Scientist: The target is an alpha/beta hydrolase from Planococcus: MKLIRGDVLGYRGITVPYNFIRNSGKAKTLAIFFPGAGYKTTSPLFHFTEEVYLNRVYDVLCVDYRYVDKEYDDFTNEELDQAVKVDAAAVLDKFFLDAQYDEYYIVGKSLGTIAMSLEVKKRRFEKAKLIWLTPLINQPGVLDAMIDSPHRALCFIGDQDRYYSEENYRKLEANPNLATKLYPGLNHSLEYGDRPVDSIGMLQNIIADIDKF

The starting design is a 71-residue minibinder: MAEFKYDSALFERRAYLYALAYVQGKKAEADAILKRMGASKKDIKEYFGYDSKNDLEDLKAIIRRYRRKNG

Co-folded model of the target and the binder:
């Protein structure tokens, strides 16, 4: 298993890092991770999902933009939305100059689901398996990508998530390829705000579902 | 209503920058940060569970917490 670090110039010329983990075998599957604005690929949901895929002898690509970094302190929310689209595309374009796989998993969370909603439409990913973590379903681009998707997919969202609405959630339930899990009491981190031990239990349940997928 | 976009880490970064600007007396900068967040000082204090009548001490506590967590 070998860690390979890289970067690319992204939105407004700001450097965007990525981390590629090449497994010991000749992996035929790549798992691609689109983090949140500050929910990193080292944060618990991503960390354990990456470990699940590494145990399957998959390669892992972490698109490691970090919008909590100083370079972005003056960005508006609209500028961050644009940045994640440009930055994710730039990393993938560079990475795939030299790489091809038989199968893909794409895992996105929060802000990362904006980039994911665009990338899943590309021909390379037409048969990818998708995991939507706390998707920004208040945004039509994200919601419509999930509703219209032919991909086999999971969606995890809490009913205390500020981006959750019953109306939009019902639209997701109409897609037969998308298995949605709505968690009573969980917030945008897929945690209870005041029950840390119970939140670890919910993390275990979510990762177990991902492991079976 | 004030909605923080994206995730708690971005909210906490912006709250830290707000608290720094506030304690340094940089009123215009502090107000601009609140506007970008779409949040009030009250929203920030409630997020961290502070309800004291001493805004300066509550915001200093936010700065200390952020620095411990983020090194």
């Amino acid at each position: 298993m070998k860690l390979i670090r890289g970067d690319v110039l992204g939105y407004r010329g700001i450097t965007v890092p990525y981390n590629f983990i090449r497994n010991s075998g000749k992996a035929k599957t790549l798992a691609i991770f689109f983090p949140g604005a500050g929910y990193k690929t080292t944060s618990p949901l991503f960390h354990f999902t990456e470990e699940v895929y590494l145990n399957r002898v998959y390669d892992v690509l972490c698109v490691d933009y970090r919008y909590v970094d100083k370079e972005y302190d003056d960005f508006t929310n609209e500028e961050l939305d644009q940045a994640v689209k440009v930055d994710a595309a730039a990393v993938l374009d560079k990475f795939f100059l030299d790489a091809q796989y038989d199968e893909y998993y794409i895992v996105g969370k929060s802000l990362g689901t904006i980039a994911m909603s665009l990338e899943v439409k590309k021909r390379r990913f037409e048969k990818a398996k998708l995991i939507w973590l706390t998707p920004l379903i208040n945004q039509p681009g994200v919601l419509d990508a999930m509703i219209d998707s032919p991909h086999r997919a999971l969606c995890f969202i809490g009913d205390q998530d500020r981006y959750y609405s019953e109306e939009n959630y019902r639209k997701l339930e109409a897609n037969p390829n998308l298995a949605t899990k709505l968690y009573p009491g969980l917030n945008h981190s897929l945690e209870y705000g005041d029950r840390p031990v119970d939140s670890i239990g919910m993390l275990q349940n979510i990762i177990a579902d991902i492991d079976k997928f | 209503m004030a909605e923080f976009k994206y995730d708690s880490a971005l909210f906490e970064r912006r709250a830290y920058l707000y608290a720094l600007a506030y304690v340094q007396g940089k009123k215009a900068e502090a107000d601009a940060i609140l506007k970008r967040m779409g949040a009030s000082k009250k929203d920030i204090k409630e997020y961290f569970g502070y309800d004291s009548k001493n805004d300066l001490e509550d915001l200093k506590a936010i700065i200390r917490r952020y620095r411990r967590k983020n090194g």

How does it sit?

Colleague: Mainly through its N-terminal loop and first helix. Binder Tyr6 lies against target Asn77, Leu111 and Leu136 and hydrogen-bonds to Asp81, while binder Asp7 bonds to the backbone of the target's Ala37–Gly38–Tyr39 loop. Binder Leu10, Arg13, Arg14 and Leu17 on the first helix, and Arg36 on the second, extend the interface. These structures and binding effects may be plausible, but all are computed and none is measured.

Scientist: Would Tyr6→Lys/Arg13→Ser tighten or loosen the grip on the target?

Colleague: Loosen it greatly, by prediction, and the binder has no reliable placement. Lysine lacks the ring that rests against the target's leucines, and serine cannot make the salt bridge to target Asp73. Either loss could be responsible.

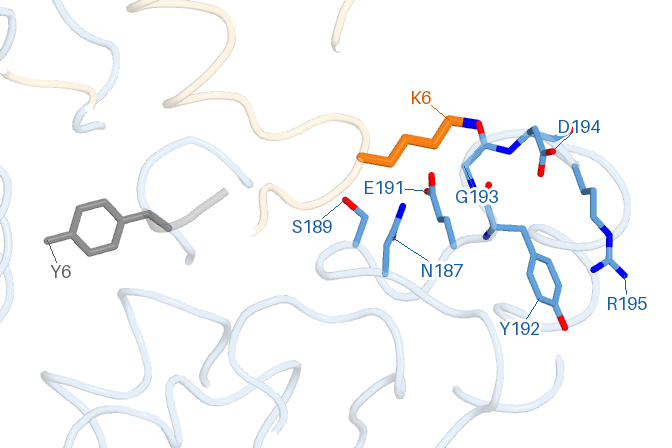
Tyr6→Lys, overlaid on the earlier pose near target Ser189, Glu191 and Tyr192, with the old side chain gray, the new one orange and target residues blue. In every panel, a dashed line is a polar contact in that particular model; the text follows the consensus of the predictions, so the two can differ.

Scientist: How does Phe4→Tyr/Leu10→Ala alter the way the binder recognises the target?

Colleague: Predicted recognition worsens sharply. Tyr4, in the binder's loop, lies against target Arg162 and Tyr163, but the small Ala10 only grazes target Ala37 and Leu80, where leucine nestled against Ala37 and Val68. Binder Tyr6 also loses target Asp81 and Leu111, suggesting that the loop shifts.

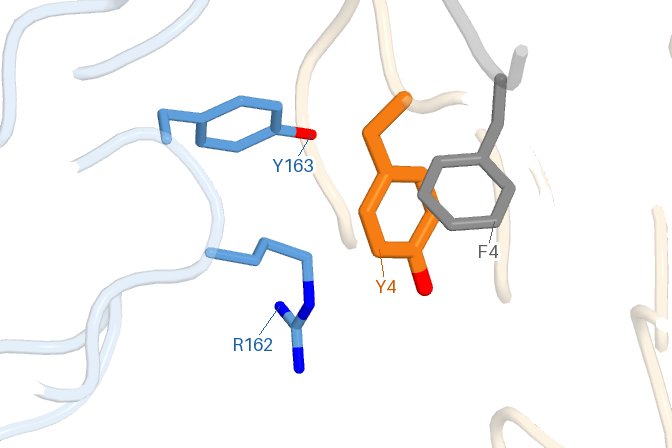
Phe4→Tyr beside target Arg162 and Tyr163, with the old binder overlaid on the new pose.

Scientist: Where does Tyr6→Glu/Asp7→Glu/Arg36→Lys land relative to the running best?

Colleague: Below it in predicted binding. Both glutamates merely brush target Arg162, and the contacts of binder Tyr6 and Asp7 are gone. Lys36 trades the salt bridge with target Asp74 for hydrogen bonds to Asp73, Phe75 and Asn77. The dislodged loop seems the likelier problem.

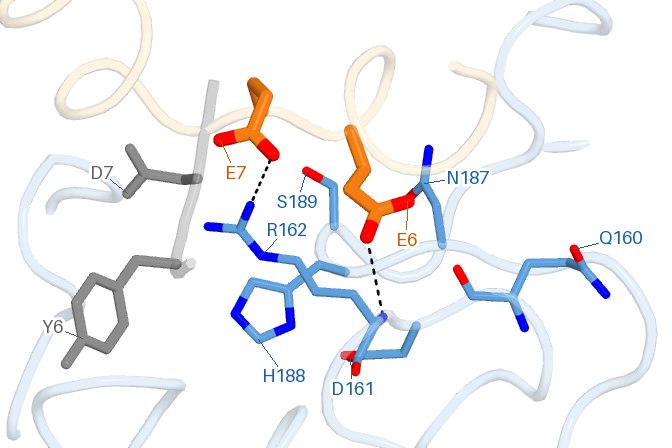
Tyr6→Glu and Asp7→Glu near target Asp161, Arg162 and His188, with the old binder overlaid on the new pose.

Scientist: Does Glu3→Lys/Lys5→Ser/Ser8→Asp strengthen binding?

Colleague: Yes, it strengthens predicted binding, and this becomes the running best. Binder positions 3 and 8 previously had no steady contact, and now both lightly touch target Arg162. Ser5 gives up lysine's contact with target Asn77, but its backbone bonds to Arg162 and Tyr163. A smaller residue may let the loop settle closer, though some other hydrogen bonds disappear and no single mutation can take the credit.

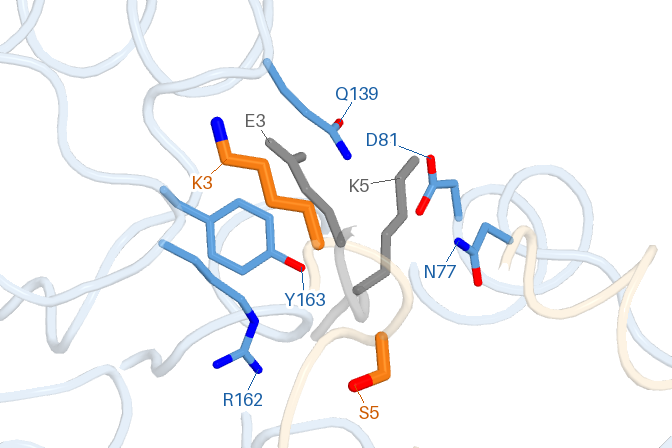
Lys5→Ser and Glu3→Lys near target Asn77, Arg162 and Tyr163.

Scientist: Give me a call on Tyr6→Leu/Leu17→Pro: keep, cut, or indifferent?

Colleague: Cut; predicted binding is much worse, with no dependable docking position. Leucine is hydrophobic but cannot reproduce tyrosine's hydrogen bond to target Asp81. Proline replaces a contact with target Asp73 and may also distort the binder's first helix.

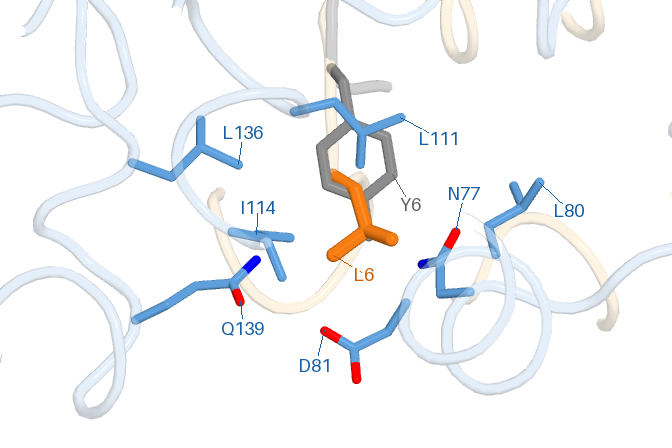
Tyr6→Leu among target Asn77, Leu80, Asp81, Leu111 and Leu136.

Scientist: What would Tyr6→Leu/Asp7→Glu/Arg13→Tyr do to the grip?

Colleague: It is expected to loosen considerably, and the arrangement of the complex is uncertain. The binder gives up its position 6 ring, lengthens the acid that meets the target's Ala37 loop, and removes the charge paired with target Asp73. Their effects cannot be separated.

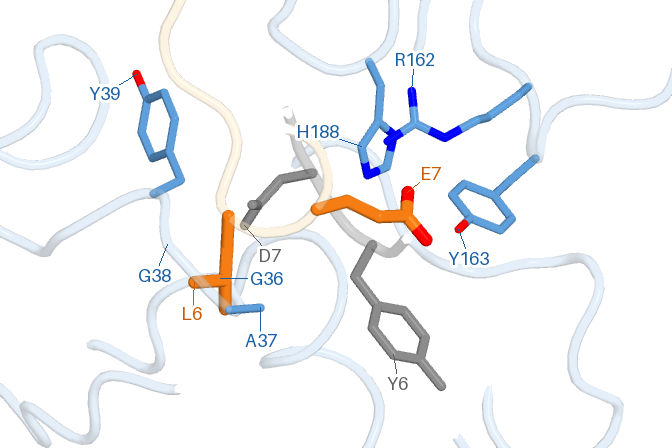
Tyr6→Leu and Asp7→Glu, overlaid on the earlier pose near target Ala37, Gly38, Tyr39 and Arg162.

Scientist: How does Tyr6→Leu/Arg13→Ile affect recognition?

Colleague: It worsens greatly in the prediction, again without a trustworthy pose. This design retains binder Asp7 and Leu17, so those are not enough. Purely hydrophobic replacements probably suit neither position, since both original residues meet target aspartates.

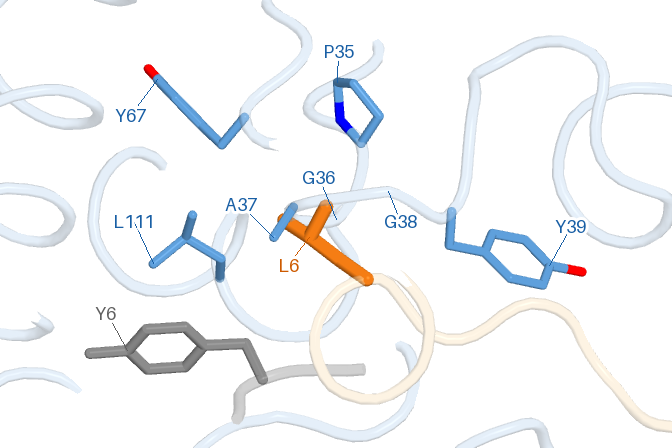
Tyr6→Leu, overlaid on the earlier pose near target Ala37, Tyr39, Tyr67 and Leu111.

Scientist: Where does the Phe4→Ser variant land?

Colleague: Above the running best in predicted binding, so it takes over. Phenylalanine was only skimming target Asn77, whereas the backbone of Ser4 hydrogen-bonds to it. Binder Arg14 regains its bond to that asparagine, and the backbone of binder Tyr6 regains target Tyr163. This lone mutation suggests that shedding an underused ring helps the loop seat itself.

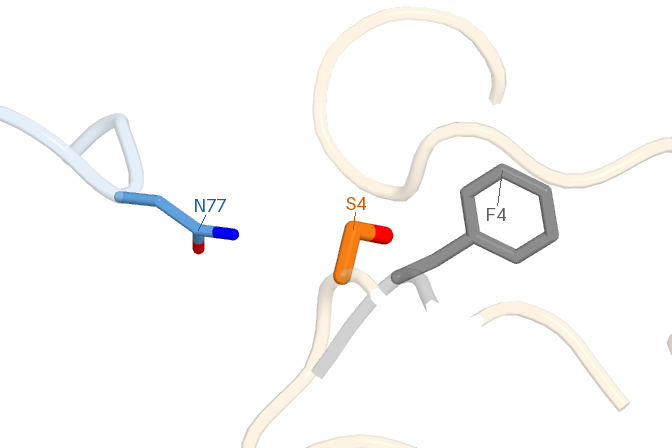
Phe4→Ser beside target Asn77.

Scientist: Does Tyr6→Phe/Arg13→Trp/Arg36→Tyr make binding stronger?

Colleague: No, computed binding gets far weaker, and no convincing placement emerges. Phenylalanine lacks the hydroxyl that bonds to target Asp81. The other aromatics remove positive charges from beside target Asp73 and Asp74, an acidic patch they probably complement poorly.

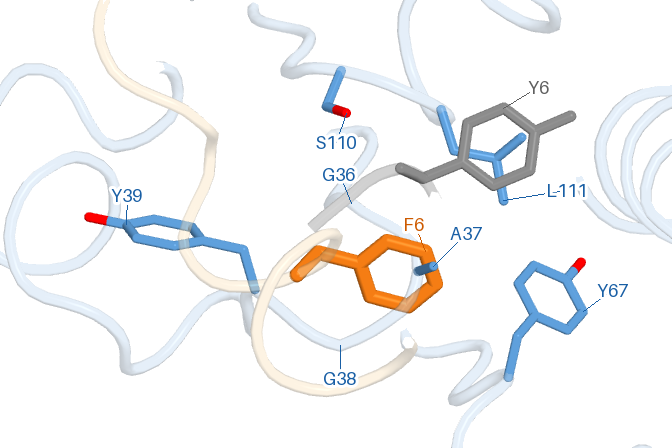
Tyr6→Phe, overlaid on the earlier pose near target Ala37, Tyr67, Ser110 and Leu111.

Scientist: What is your call on Asp7→Leu/Arg36→Tyr?

Colleague: Cut; modelled binding falls steeply and the pose is unresolved, even with binder Tyr6 intact. Aspartate's carboxylate suits the backbone NH groups of the target's Ala37 loop, while leucine's side chain cannot accept hydrogen bonds. That is a plausible cause, but replacing binder Arg36, which bonded to the backbone of target Asp73, may contribute.

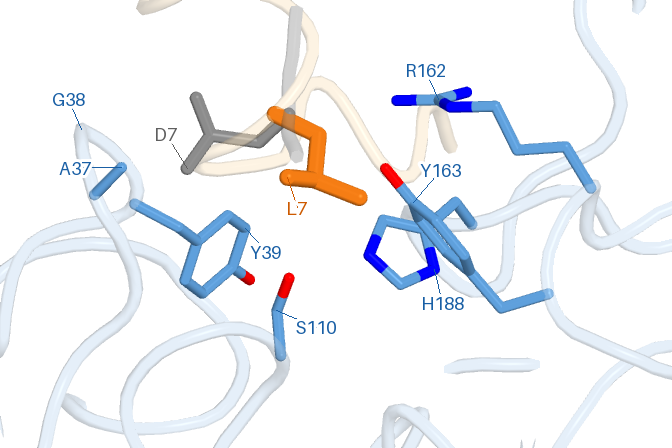
Asp7→Leu, overlaid on the earlier pose near target Ala37, Gly38, Tyr39 and Ser110.

Scientist: Would Tyr6→Glu alone tighten or loosen the grip?

Colleague: Loosen it a great deal, the prediction says. Glu6 keeps backbone bonds to target Arg162 and Tyr163 but loses the contacts with Asn77, Leu80, Asp81, Leu111 and Leu136. New polar contacts from binder Ser5 and Asp8 do not compensate. This isolates position 6, where a charged side chain apparently cannot replace a ring among leucines.

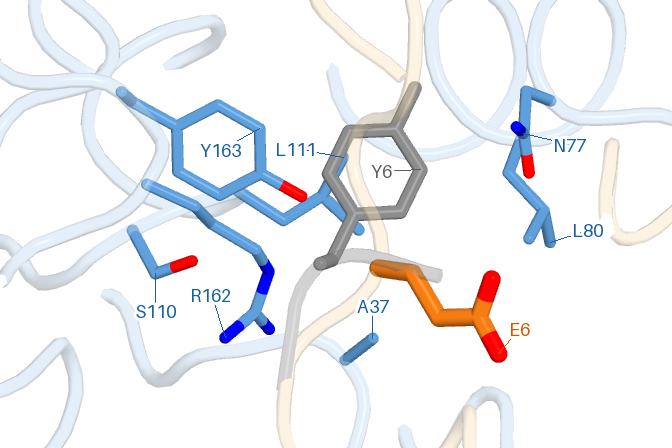
Tyr6→Glu near target Asn77, Leu80, Leu111 and Arg162.

Scientist: What happens to recognition with Ser5→Tyr/Asp7→Glu/Leu17→Arg?

Colleague: Predicted recognition becomes much worse. Yet Tyr5 rests against target Arg162, Glu7 keeps the bonds to the target's Ala37 loop and adds Ser110, and Arg17 forms salt bridges with target Asp73 and Asp74. The contacts do not explain the drop.

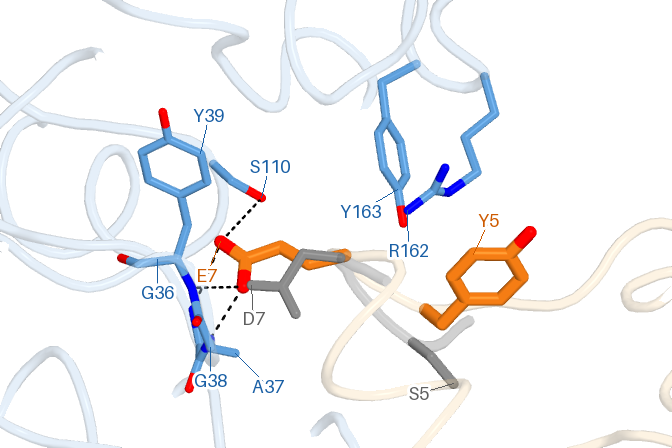
Asp7→Glu and Ser5→Tyr near target Ala37, Gly38, Ser110 and Arg162.

Scientist: Where does Tyr6→Phe/Arg14→Met fall against the running best?

Colleague: Far below it in predicted binding. Phe6 still touches target Leu80 but loses Asn77, Asp81, Leu111 and Leu136, so the hydroxyl may help position the whole ring. Met14 just grazes target Asp73, where arginine bonded to Phe75 and Asn77. Both losses could matter.

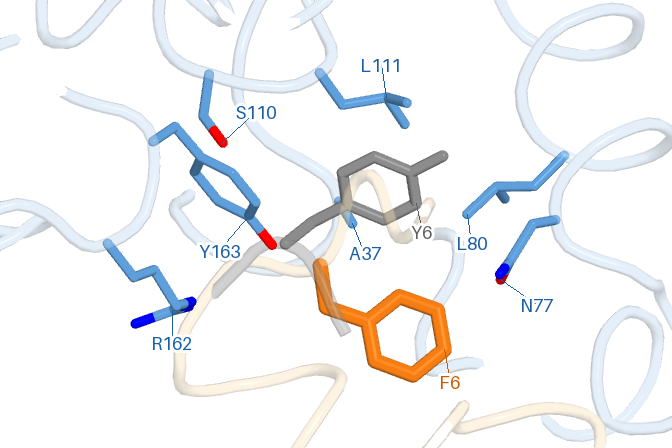
Tyr6→Phe near target Asn77, Leu80, Leu111 and Tyr163.

Scientist: Does Lys3→Gln/Arg36→Lys strengthen binding?

Colleague: Yes, binding is predicted to strengthen, making this the running best. Gln3 stays against target Arg162 and bonds to it through its backbone, perhaps helped by losing a like charge. Lys36 gives up arginine's packing with target Asp74 and Thr76, keeps the bond to Asp73, and adds bonds to Phe75 and Asn77. Binder Ser4 also gains a side-chain bond to target Asn77. The credit belongs to the pair.

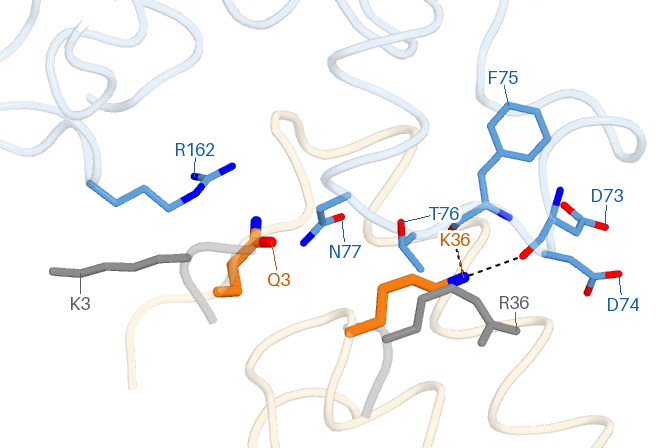
Arg36→Lys and Lys3→Gln with target Asp73, Phe75, Asn77 and Arg162.

Scientist: Keep, cut, or indifferent on Leu10→Thr?

Colleague: Cut; expected binding is far worse, and the binder's position becomes uncertain. Leucine reaches from the first helix to target Ala37 and Val68. Threonine is shorter, more polar and less suited to a helix. Together with the earlier alanine design, this suggests a need for hydrophobic bulk.

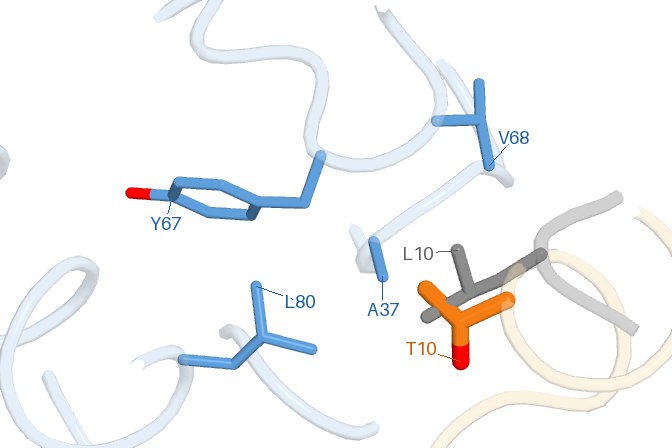
Leu10→Thr near target Ala37, Tyr67, Val68 and Leu80.

Scientist: Would Asp7→Glu/Leu10→Lys/Arg13→Ala tighten the grip or loosen it?

Colleague: Loosen it severely, as modelled, leaving no credible pose. The binder lengthens its acid at the target's Ala37 loop, puts a charge where leucine met target Val68, and loses the salt bridge to target Asp73. Any of these could be responsible.

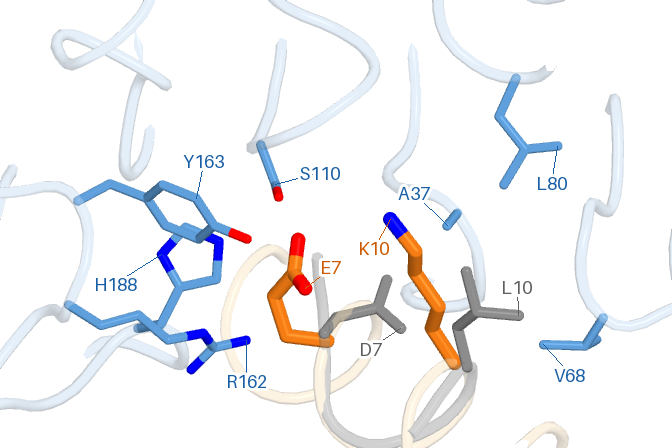
Asp7→Glu and Leu10→Lys, overlaid on the earlier pose near target Ala37, Val68, Leu80 and Ser110.

Scientist: Which design is best overall?

Colleague: The one carrying Glu3→Gln/Phe4→Ser/Lys5→Ser/Ser8→Asp/Arg36→Lys relative to the start. Its predicted binding is far better, and its interface is modelled with confidence. Its sequence is: MAQSSYDDALFERRAYLYALAYVQGKKAEADAILKKMGASKKDIKEYFGYDSKNDLEDLKAIIRRYRRKNG

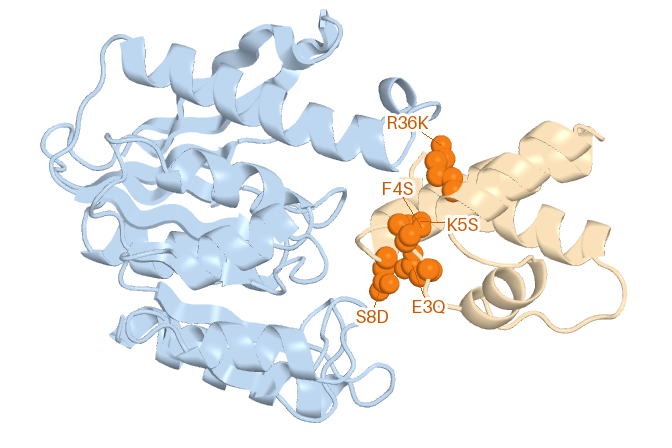
The whole final complex, with the target pale blue, the binder pale orange and side chains that differ from the start as orange spheres.

Scientist: So what does this target want from a binder?

Colleague: The predictions favor tyrosine at binder position 6, with its ring against target Leu111 and Leu136 and its hydroxyl bonded to Asp81, and leucine at 10 against target Ala37 and Val68. Single mutations support both choices. They also favor aspartate at 7 for the target's Ala37 loop, and arginines at 13 and 14 for target Asp73 and Asn77, though these change only in combinations.

Around that core, the predictions favor small or neutral polar residues at binder positions 3 to 5, aspartate at 8, and lysine at 36 facing the target's backbone. Only the serine at 4 shows its benefit alone. Avoid charge or a missing hydroxyl at 6, short or polar residues at 10, and hydrophobic replacements for the charged contacts, and do not assume that extra contacts mean tighter predicted binding.